# Shaping a minibinder against a stress-response A/B barrel protein

The starting design was a 94-residue minibinder that laid a β-sheet across a mostly helical patch of its target, a bacterial stress-response A/B barrel domain-containing protein.

Target sequence: MDKPLLRHVVLLKFKDESSPEDIQKVEEAFIALKDKISLIKDFEWGTNNSPEGLNKGLTHCFFVTFESEKDRDDYLPHPAHKEFVDLLLPHLDDVTVVDYWAK

Starting binder: GIYRFKSKNLEIEYDEEKESLWIVIYKDGKLLLWLQANKGGSLILGFSPKDFEKLKHYVSDFEKNIEKIKEILKKYGEKNNVDLDEDFELEEEQ

Folding the sequences together gives this model.
Amino acid sequence: MDKPLLRHVVLLKFKDESSPEDIQKVEEAFIALKDKISLIKDFEWGTNNSPEGLNKGLTHCFFVTFESEKDRDDYLPHPAHKEFVDLLLPHLDDVTVVDYWAK
Amino acid sequence: GIYRFKSKNLEIEYDEEKESLWIVIYKDGKLLLWLQANKGGSLILGFSPKDFEKLKHYVSDFEKNIEKIKEILKKYGEKNNVDLDEDFELEEEQ
């Protein structure tokens, strides 16, 4: 409650041809960022189980929390993040990102 | 190796072994565009024209394609009124 929280929410879909094993490697690599990048305040993720037809095919949500815009802006060029994105890109079909200050 | 350029409004990194290109663009001290690309695809955060989606095609022969990348950057800078210093030279990281 006392500190503002900046949410960086990543919704994505993997390519149809990507194997479950490849997808799991990407999931594990994303999860591992919390231990590699001290800028991340909190991390949560899951697969999309919405019953509505409004999910736009996005199957995964990765919910990253920062304490400032500077921490988010420093996270993006972090070497561990760059390595993760290089692993992600061959399997990425679609993505949308929502950043907001928690109210 | 890893090759870099950094200025006020533009930062570029190219990892030769991974064939991975990374670009950050600022305007007035604020992030305007963040991009990373390799042969598998590209990820872009910020306002970008479709020409940036082509960067994944230029990463495998970067030295040959650097002038095409510079043309894309010049066009983007002109459209957004940002000086990107697109005559840059990438230098190998120590």

All structures here were computed, and every verdict on binding came from a predicted score for the interface, not a measurement.

At the centre, binder W34 rested against target L76, H81 and V85, while binder Q36 lay on K82 and V85 and hydrogen-bonded to D86 and the K82 backbone. Target K82 also touched binder W22, formed a salt bridge with binder E13 and sat near the like charge of binder R4. Binder L43 and L45 added nonpolar contacts, and binder S20, N38 and G40 supplied further hydrogen bonds.

## 1. E13→Q + Q36→D + S42→L

Binder E13 paired with target K82, Q36 contacted K82, V85 and D86, and S42 grazed L89. The variant was far inferior by the score and had no reliable docked position. An aspartate beside target D86 may have been repelled, although the three substitutions were not separated.

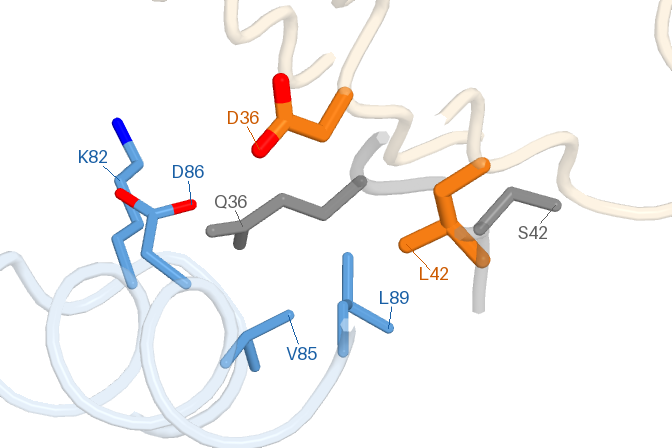
Binder Q36→D and S42→L near target K82, V85, D86 and L89, with old side chains gray, new ones orange and target residues blue. The close-ups each come from a single predicted structure, whose polar contacts are dashed; the text goes by what most predictions agree on, which may be fewer bonds.

## 2. S42→F

This time binder S42, at the fringe of target L89, changed alone. Predicted binding stayed about the same. The phenylalanine also only brushed L89, so its larger surface apparently went unused. Elsewhere, binder L31 settled against target L76 and binder L43 against L89 and L92, while S20 lost its hydrogen bond to target D86. The substitution was not kept.

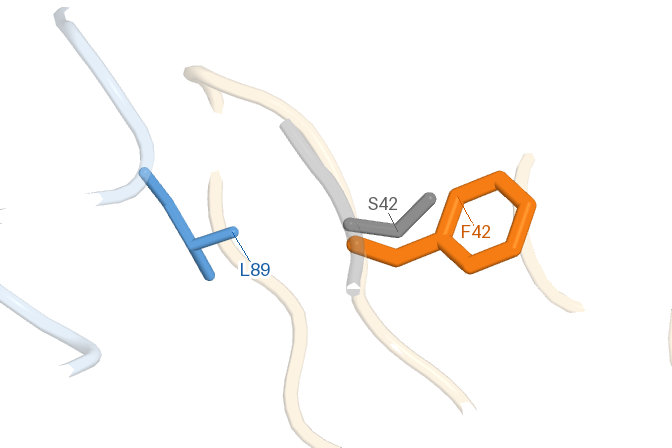
Binder S42→F beside target L89.

## 3. E13→I

Binder E13 both leaned on target K82 and paired with its charge. With isoleucine there, the design was roughly level with the start by the score, and the start was retained. I13 still touched K82, suggesting that nonpolar contact with the lysine's long carbon chain could stand in for the salt bridge.

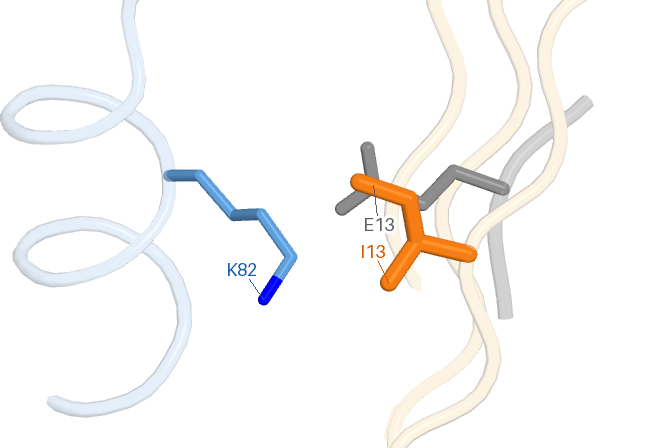
Binder E13→I next to target K82.

## 4. W34→Y + Q36→T + G40→V

Binder W34 and Q36 covered the middle of the site, and the G40 backbone hydrogen-bonded to target K15. This combination was predicted to bind more weakly.

Y34 kept target L76 and H81 but lost V85, while T36 kept only V85. V40 traded the K15 bond for contact with L89 and P90, and binder S20 and N38 lost their bonds to D86. The new nonpolar contacts probably could not repay the lost hydrogen bonding.

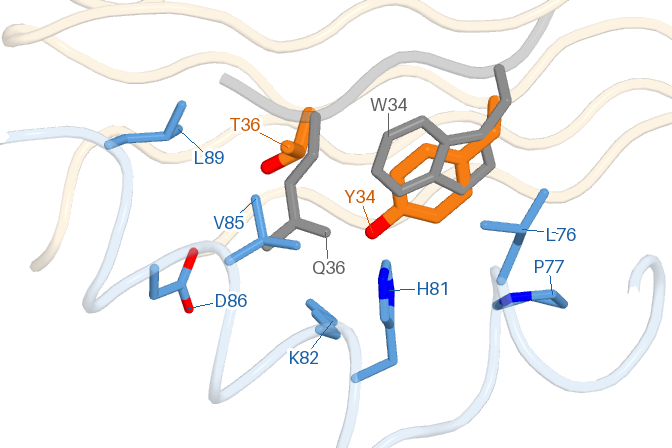
Binder W34→Y and Q36→T among target L76, H81, K82, V85 and D86.

## 5. E13→W + L31→Q + L43→Y

Binder E13 engaged target K82, L31 lightly touched D73 and L76, and L43 sat on V85. The result was expected to be a much weaker binder, and it could not be placed with confidence. The large aromatic rings may have crowded the interface, but there were no dependable contacts to check that against.

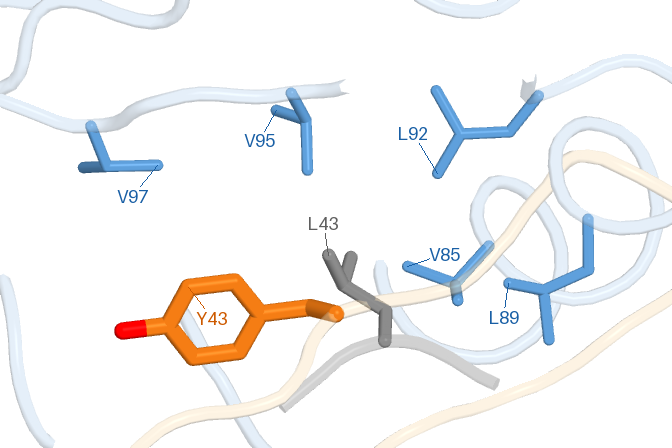
Binder L43→Y, overlaid on the earlier design's pose, with target V85, L89, L92, V95 and V97.

## 6. E13→K + K18→R + L43→A

Besides binder E13 on target K82 and L43 on V85, this trial changed K18, a loop residue that skimmed target E83 and D86. Predicted binding was far weaker, with no trustworthy arrangement of the complex. Lysine would face the like charge of K82, and alanine would offer less nonpolar surface than leucine; either could have contributed.

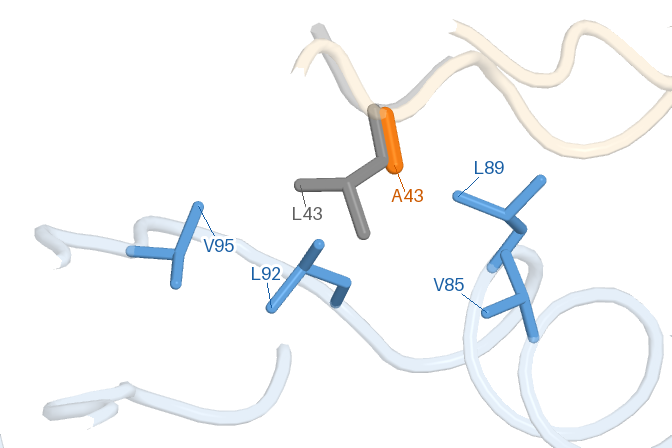
Binder L43→A, placed on the earlier design's pose, near target V85, L89, L92 and V95.

## 7. L31→S

Binder L31 made only glancing contact with target D73 and L76. The serine variant was inferior by the score and had no consistent target contact at this position. Even light nonpolar cover near L76 may have been useful, or leucine may have supported the binder's strand better.

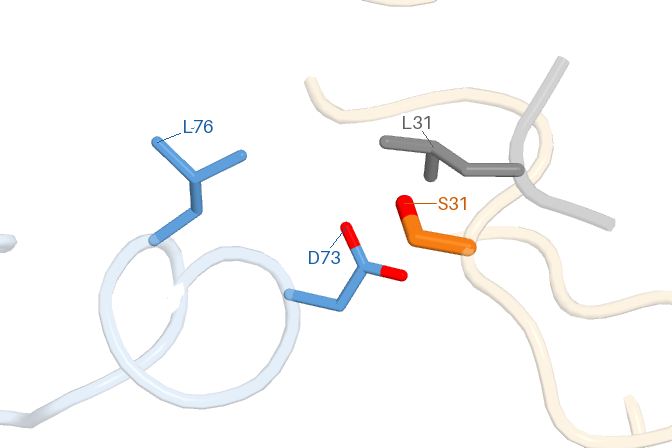
Binder L31→S alongside target D73 and L76.

## 8. W22→F + S42→T + L45→G

Binder W22 lay against target P77 and K82, S42 grazed L89, and L45 rested on L76 and V97. The variant was predicted to bind about as tightly as the start and was not carried forward.

F22 kept both tryptophan contacts and added L76, T42 remained marginal, and G45 made no lasting contact. Either the leucine's packing mattered little, or another substitution offset its loss.

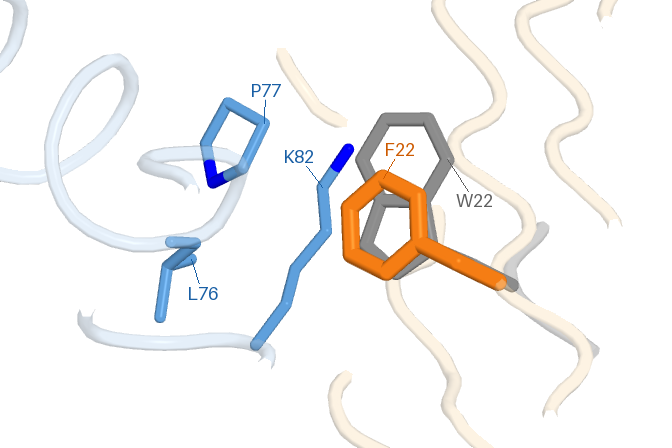
Binder W22→F with target L76, P77 and K82.

## 9. D28→N + W34→N + Q36→F

Binder D28 sat in a loop with no regular target partner, whereas W34 touched target L76, H81 and V85, and Q36 bonded to K82 and D86. By the score this design was greatly inferior, and its placement was uncertain. Removing the broad indole ring and the glutamine's hydrogen-bonding amide together probably undid the centre of the interface.

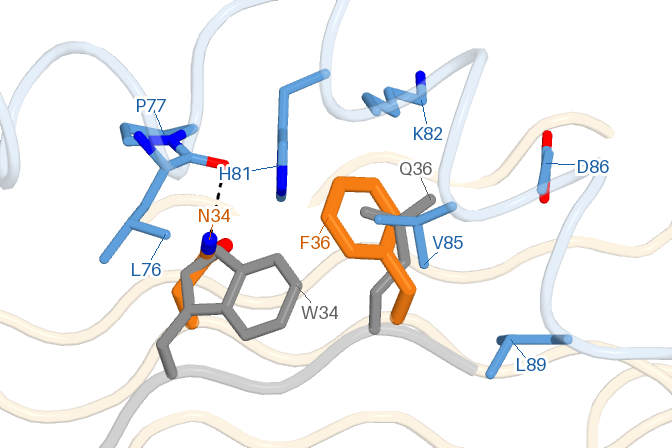
Binder W34→N and Q36→F facing target L76, H81, K82, V85 and D86.

## 10. E13→K

Here the only change was to binder E13, the salt-bridge partner of target K82. The design was predicted to bind far more weakly, and no convincing docked position emerged. Since neutral isoleucine had been tolerated, repulsion from K82 was a likelier cause than the missing salt bridge. This substitution alone could also have accounted for trial 6.

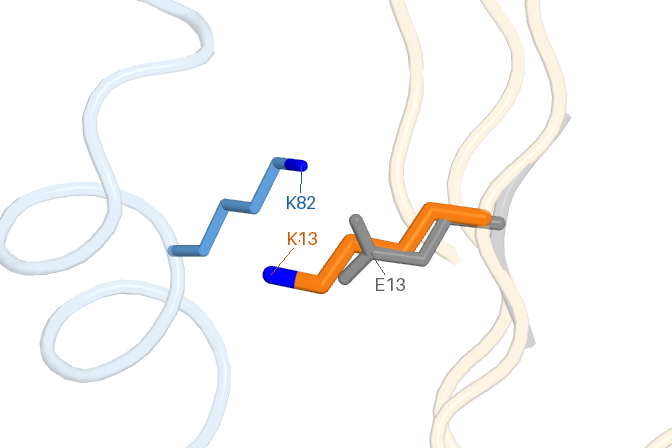
Binder E13→K, superimposed on the earlier design's pose, beside target K82.

## 11. W22→F

Binder W22, which contacted target P77 and K82, now changed by itself. The variant was superior by the score and became the best design so far.

F22 touched the same target residues, so the contacts did not explain the gain; perhaps the smaller ring fitted more comfortably. The result also suggested that S42→T, L45→G or both had cancelled this benefit in trial 8.

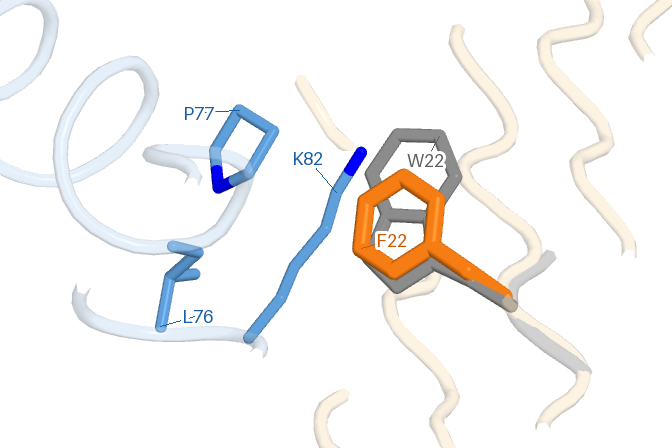
Binder W22→F near target L76, P77 and K82.

## 12. K18→E + Y26→R + L45→Q

In the F22 design, binder K18 skimmed target E83 and D86, Y26 had no stable contact, and L45 lay on L76 and V97. The new design was expected to be a much stronger binder, and all three substitutions joined F22 in the best design so far.

R26 formed a salt bridge with target D74 and a hydrogen bond to the D73 backbone, a pairing that suits arginine's long, positively charged side chain. E18 had no persistent contact, and Q45 only brushed L76. Binder L31 gained a backbone hydrogen bond to D73 and contact with L76, while W34 exchanged V85 for P77. Binder R4 no longer sat near K82, and S20 lost its bond to D86.

A new anchor at target D73 and D74 was the most plausible explanation, though no substitution was tested alone.

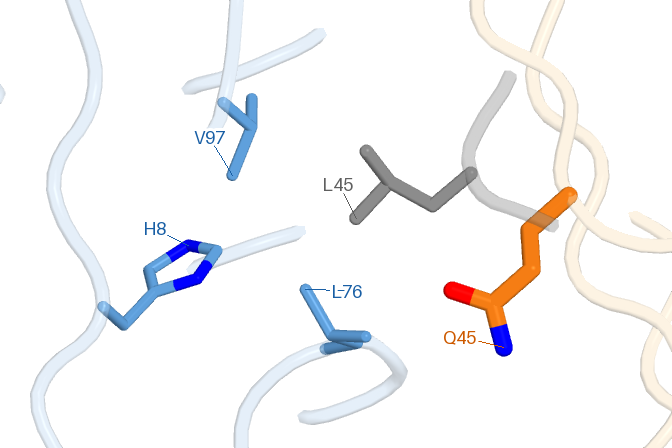
Binder L45→Q with target H8, L76 and V97.

## 13. W34→F + N38→M + L43→K

Binder W34 now touched target L76, P77 and H81 and hydrogen-bonded to the L76 backbone. N38 bonded to the D86 backbone and touched L89, and L43 rested on L89 and L92. Replacing all three gave far weaker predicted binding and no reliable model of the complex. Neither phenylalanine nor methionine could donate those hydrogen bonds, and lysine probably suited the target's leucines poorly.

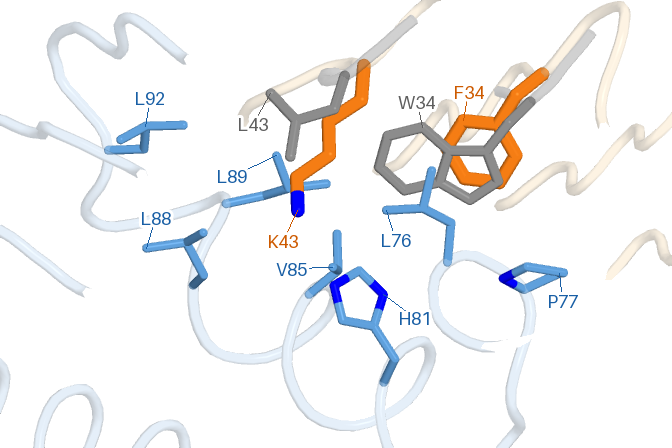
Binder W34→F and L43→K, overlaid on the earlier design's pose, with target L76, P77, H81, L89 and L92.

## 14. W34→S + N38→D + L43→K

The same binder positions changed again: W34 by target L76, P77 and H81, N38 by D86 and L89, and L43 by L89 and L92. This version was also far inferior by the score, with its docking unresolved. Likely liabilities included the lost aromatic surface and an acid near D86. Both trials shared L43→K, but neither isolated it.

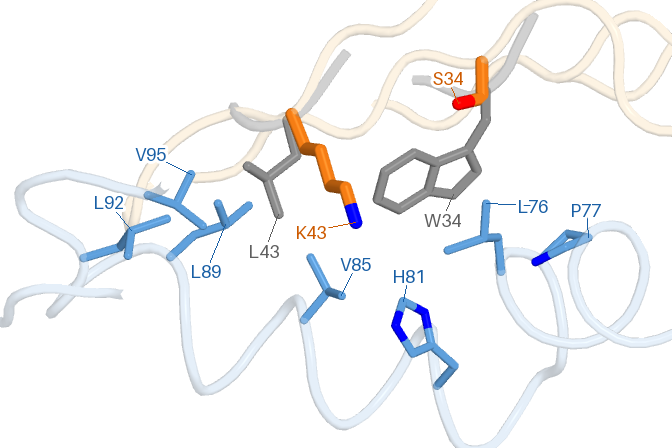
Binder W34→S and L43→K, set on the earlier design's pose, near target L76, H81, V85, L89 and L92.

## 15. F22→W + R26→Y + G46→S

Binder F22 lay on target P77 and K82, R26 held D73 and D74, and G46 had no regular partner. The variant was predicted to bind much more weakly than the best design so far.

W22 kept the same partners, and S46 stayed unengaged. Y26 merely grazed P77, and binder L31 lost its backbone bond to D73. This supported a role for the arginine anchor, although undoing the favorable W22→F probably cost something too.

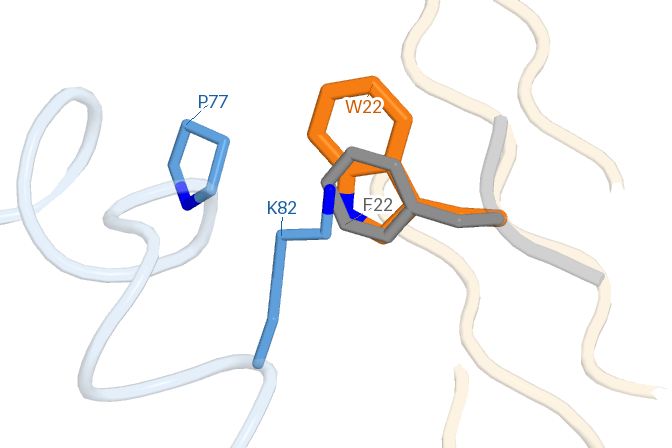
Binder F22→W against target P77 and K82.

## 16. L31→H + S42→Y + L43→V

Binder L31 contacted target D73 and L76, S42 skirted L89, and L43 covered L89 and L92. The outcome was a design expected to be a far weaker binder, with no dependable bound position. Position 42 had earlier tolerated an aromatic ring, so suspicion fell more on the polar histidine and the shorter valine, each replacing a leucine that met nonpolar target surface.

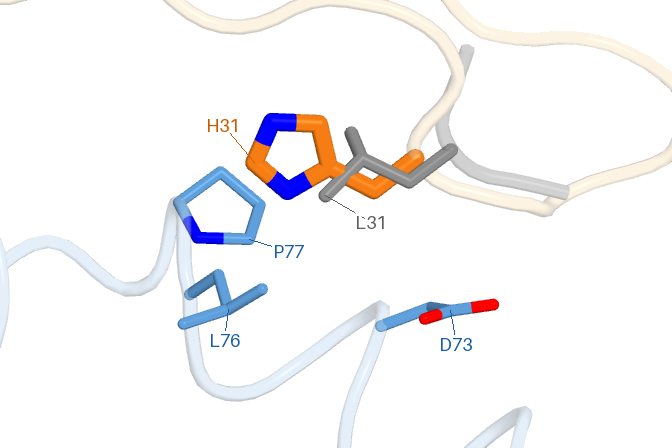
Binder L31→H beside target D73, L76 and P77.

## 17. Q36→F

Binder Q36 lay on target K82 and V85 while hydrogen-bonding to D86 and the K82 backbone. This single substitution left the design far inferior by the score.

F36 retained the packing but made neither bond. Binder W34 also lost P77, H81 and its bond to L76, and a new salt bridge from binder E11 to K82 and contact between F22 and L76 did not compensate. The ring probably both removed useful polar bonds and disturbed the neighbouring tryptophan.

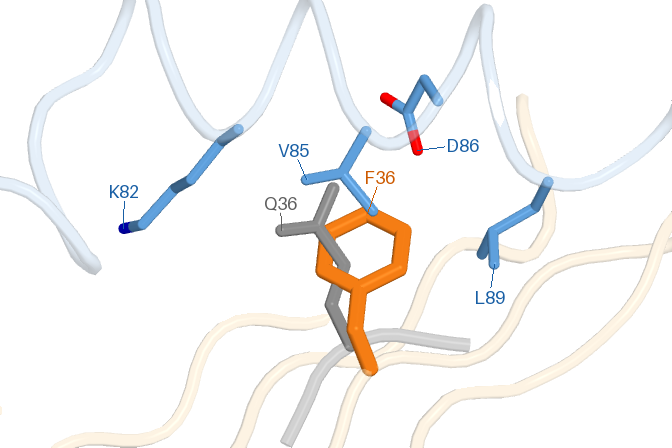
Binder Q36→F among target K82, V85, D86 and L89.

## 18. F22→Y + W34→F + A37→V

Binder F22 touched target P77 and K82, W34 engaged L76, P77 and H81, and A37 just reached L89. Predicted binding became much weaker.

Y22 stayed on K82 and swapped packing on P77 for a hydrogen bond to its backbone. F34 lost P77 and the L76 bond, and V37 remained peripheral. Binder N38 lost its D86 bond, and L43 came away from L89 and L92. These scattered losses suggested that the sheet had shifted, with no single substitution clearly responsible.

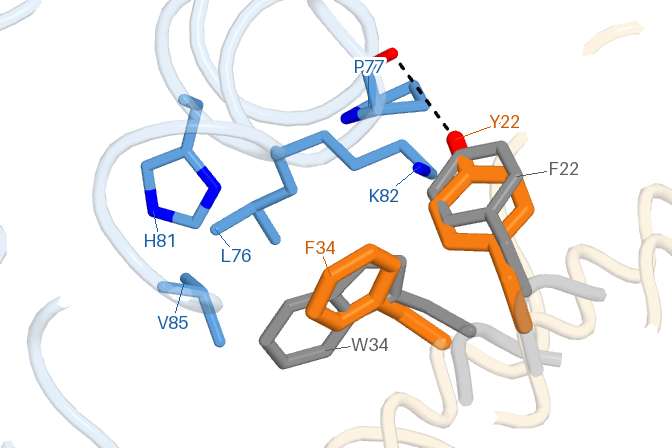
Binder F22→Y and W34→F with target L76, P77, H81, K82 and V85.

## The best design and what the target wants

The best design overall came from trial 12. It carried K18→E + W22→F + Y26→R + L45→Q, had a confidently modelled interface, and was predicted to bind far more tightly than the start.

Final binder: GIYRFKSKNLEIEYDEEEESLFIVIRKDGKLLLWLQANKGGSLIQGFSPKDFEKLKHYVSDFEKNIEKIKEILKKYGEKNNVDLDEDFELEEEQ

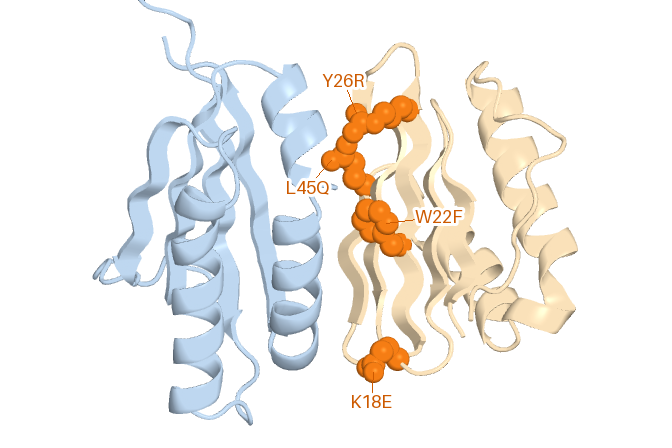
The final complex, with the target pale blue, the binder pale orange and side chains that differ from the start as orange spheres.

At the centre, the predictions favored a hydrogen-bonding glutamine at binder position 36, facing target K82 and D86, and phenylalanine over tryptophan at 22, against P77 and K82. Single substitutions supported both preferences, as they did leucine over serine at 31, beside D73 and L76.

On the less direct evidence of combined substitutions, they favored arginine at binder position 26 for target D73 and D74, and tryptophan at 34 to cover L76, P77 and H81 while donating a hydrogen bond. Asparagine at 38 served the D86 backbone, and leucine at 43 suited L89 and L92. The backbone of binder G40 added a bond to target K15, whereas position 42 was tolerant and 45 did not have to remain leucine.

The clearest things to avoid were a positive charge at binder position 13, where glutamate or isoleucine suited target K82, and a bulky nonpolar ring at 36. Every design that shrank W34 or replaced L43 was also predicted to bind more weakly, though always with other substitutions present.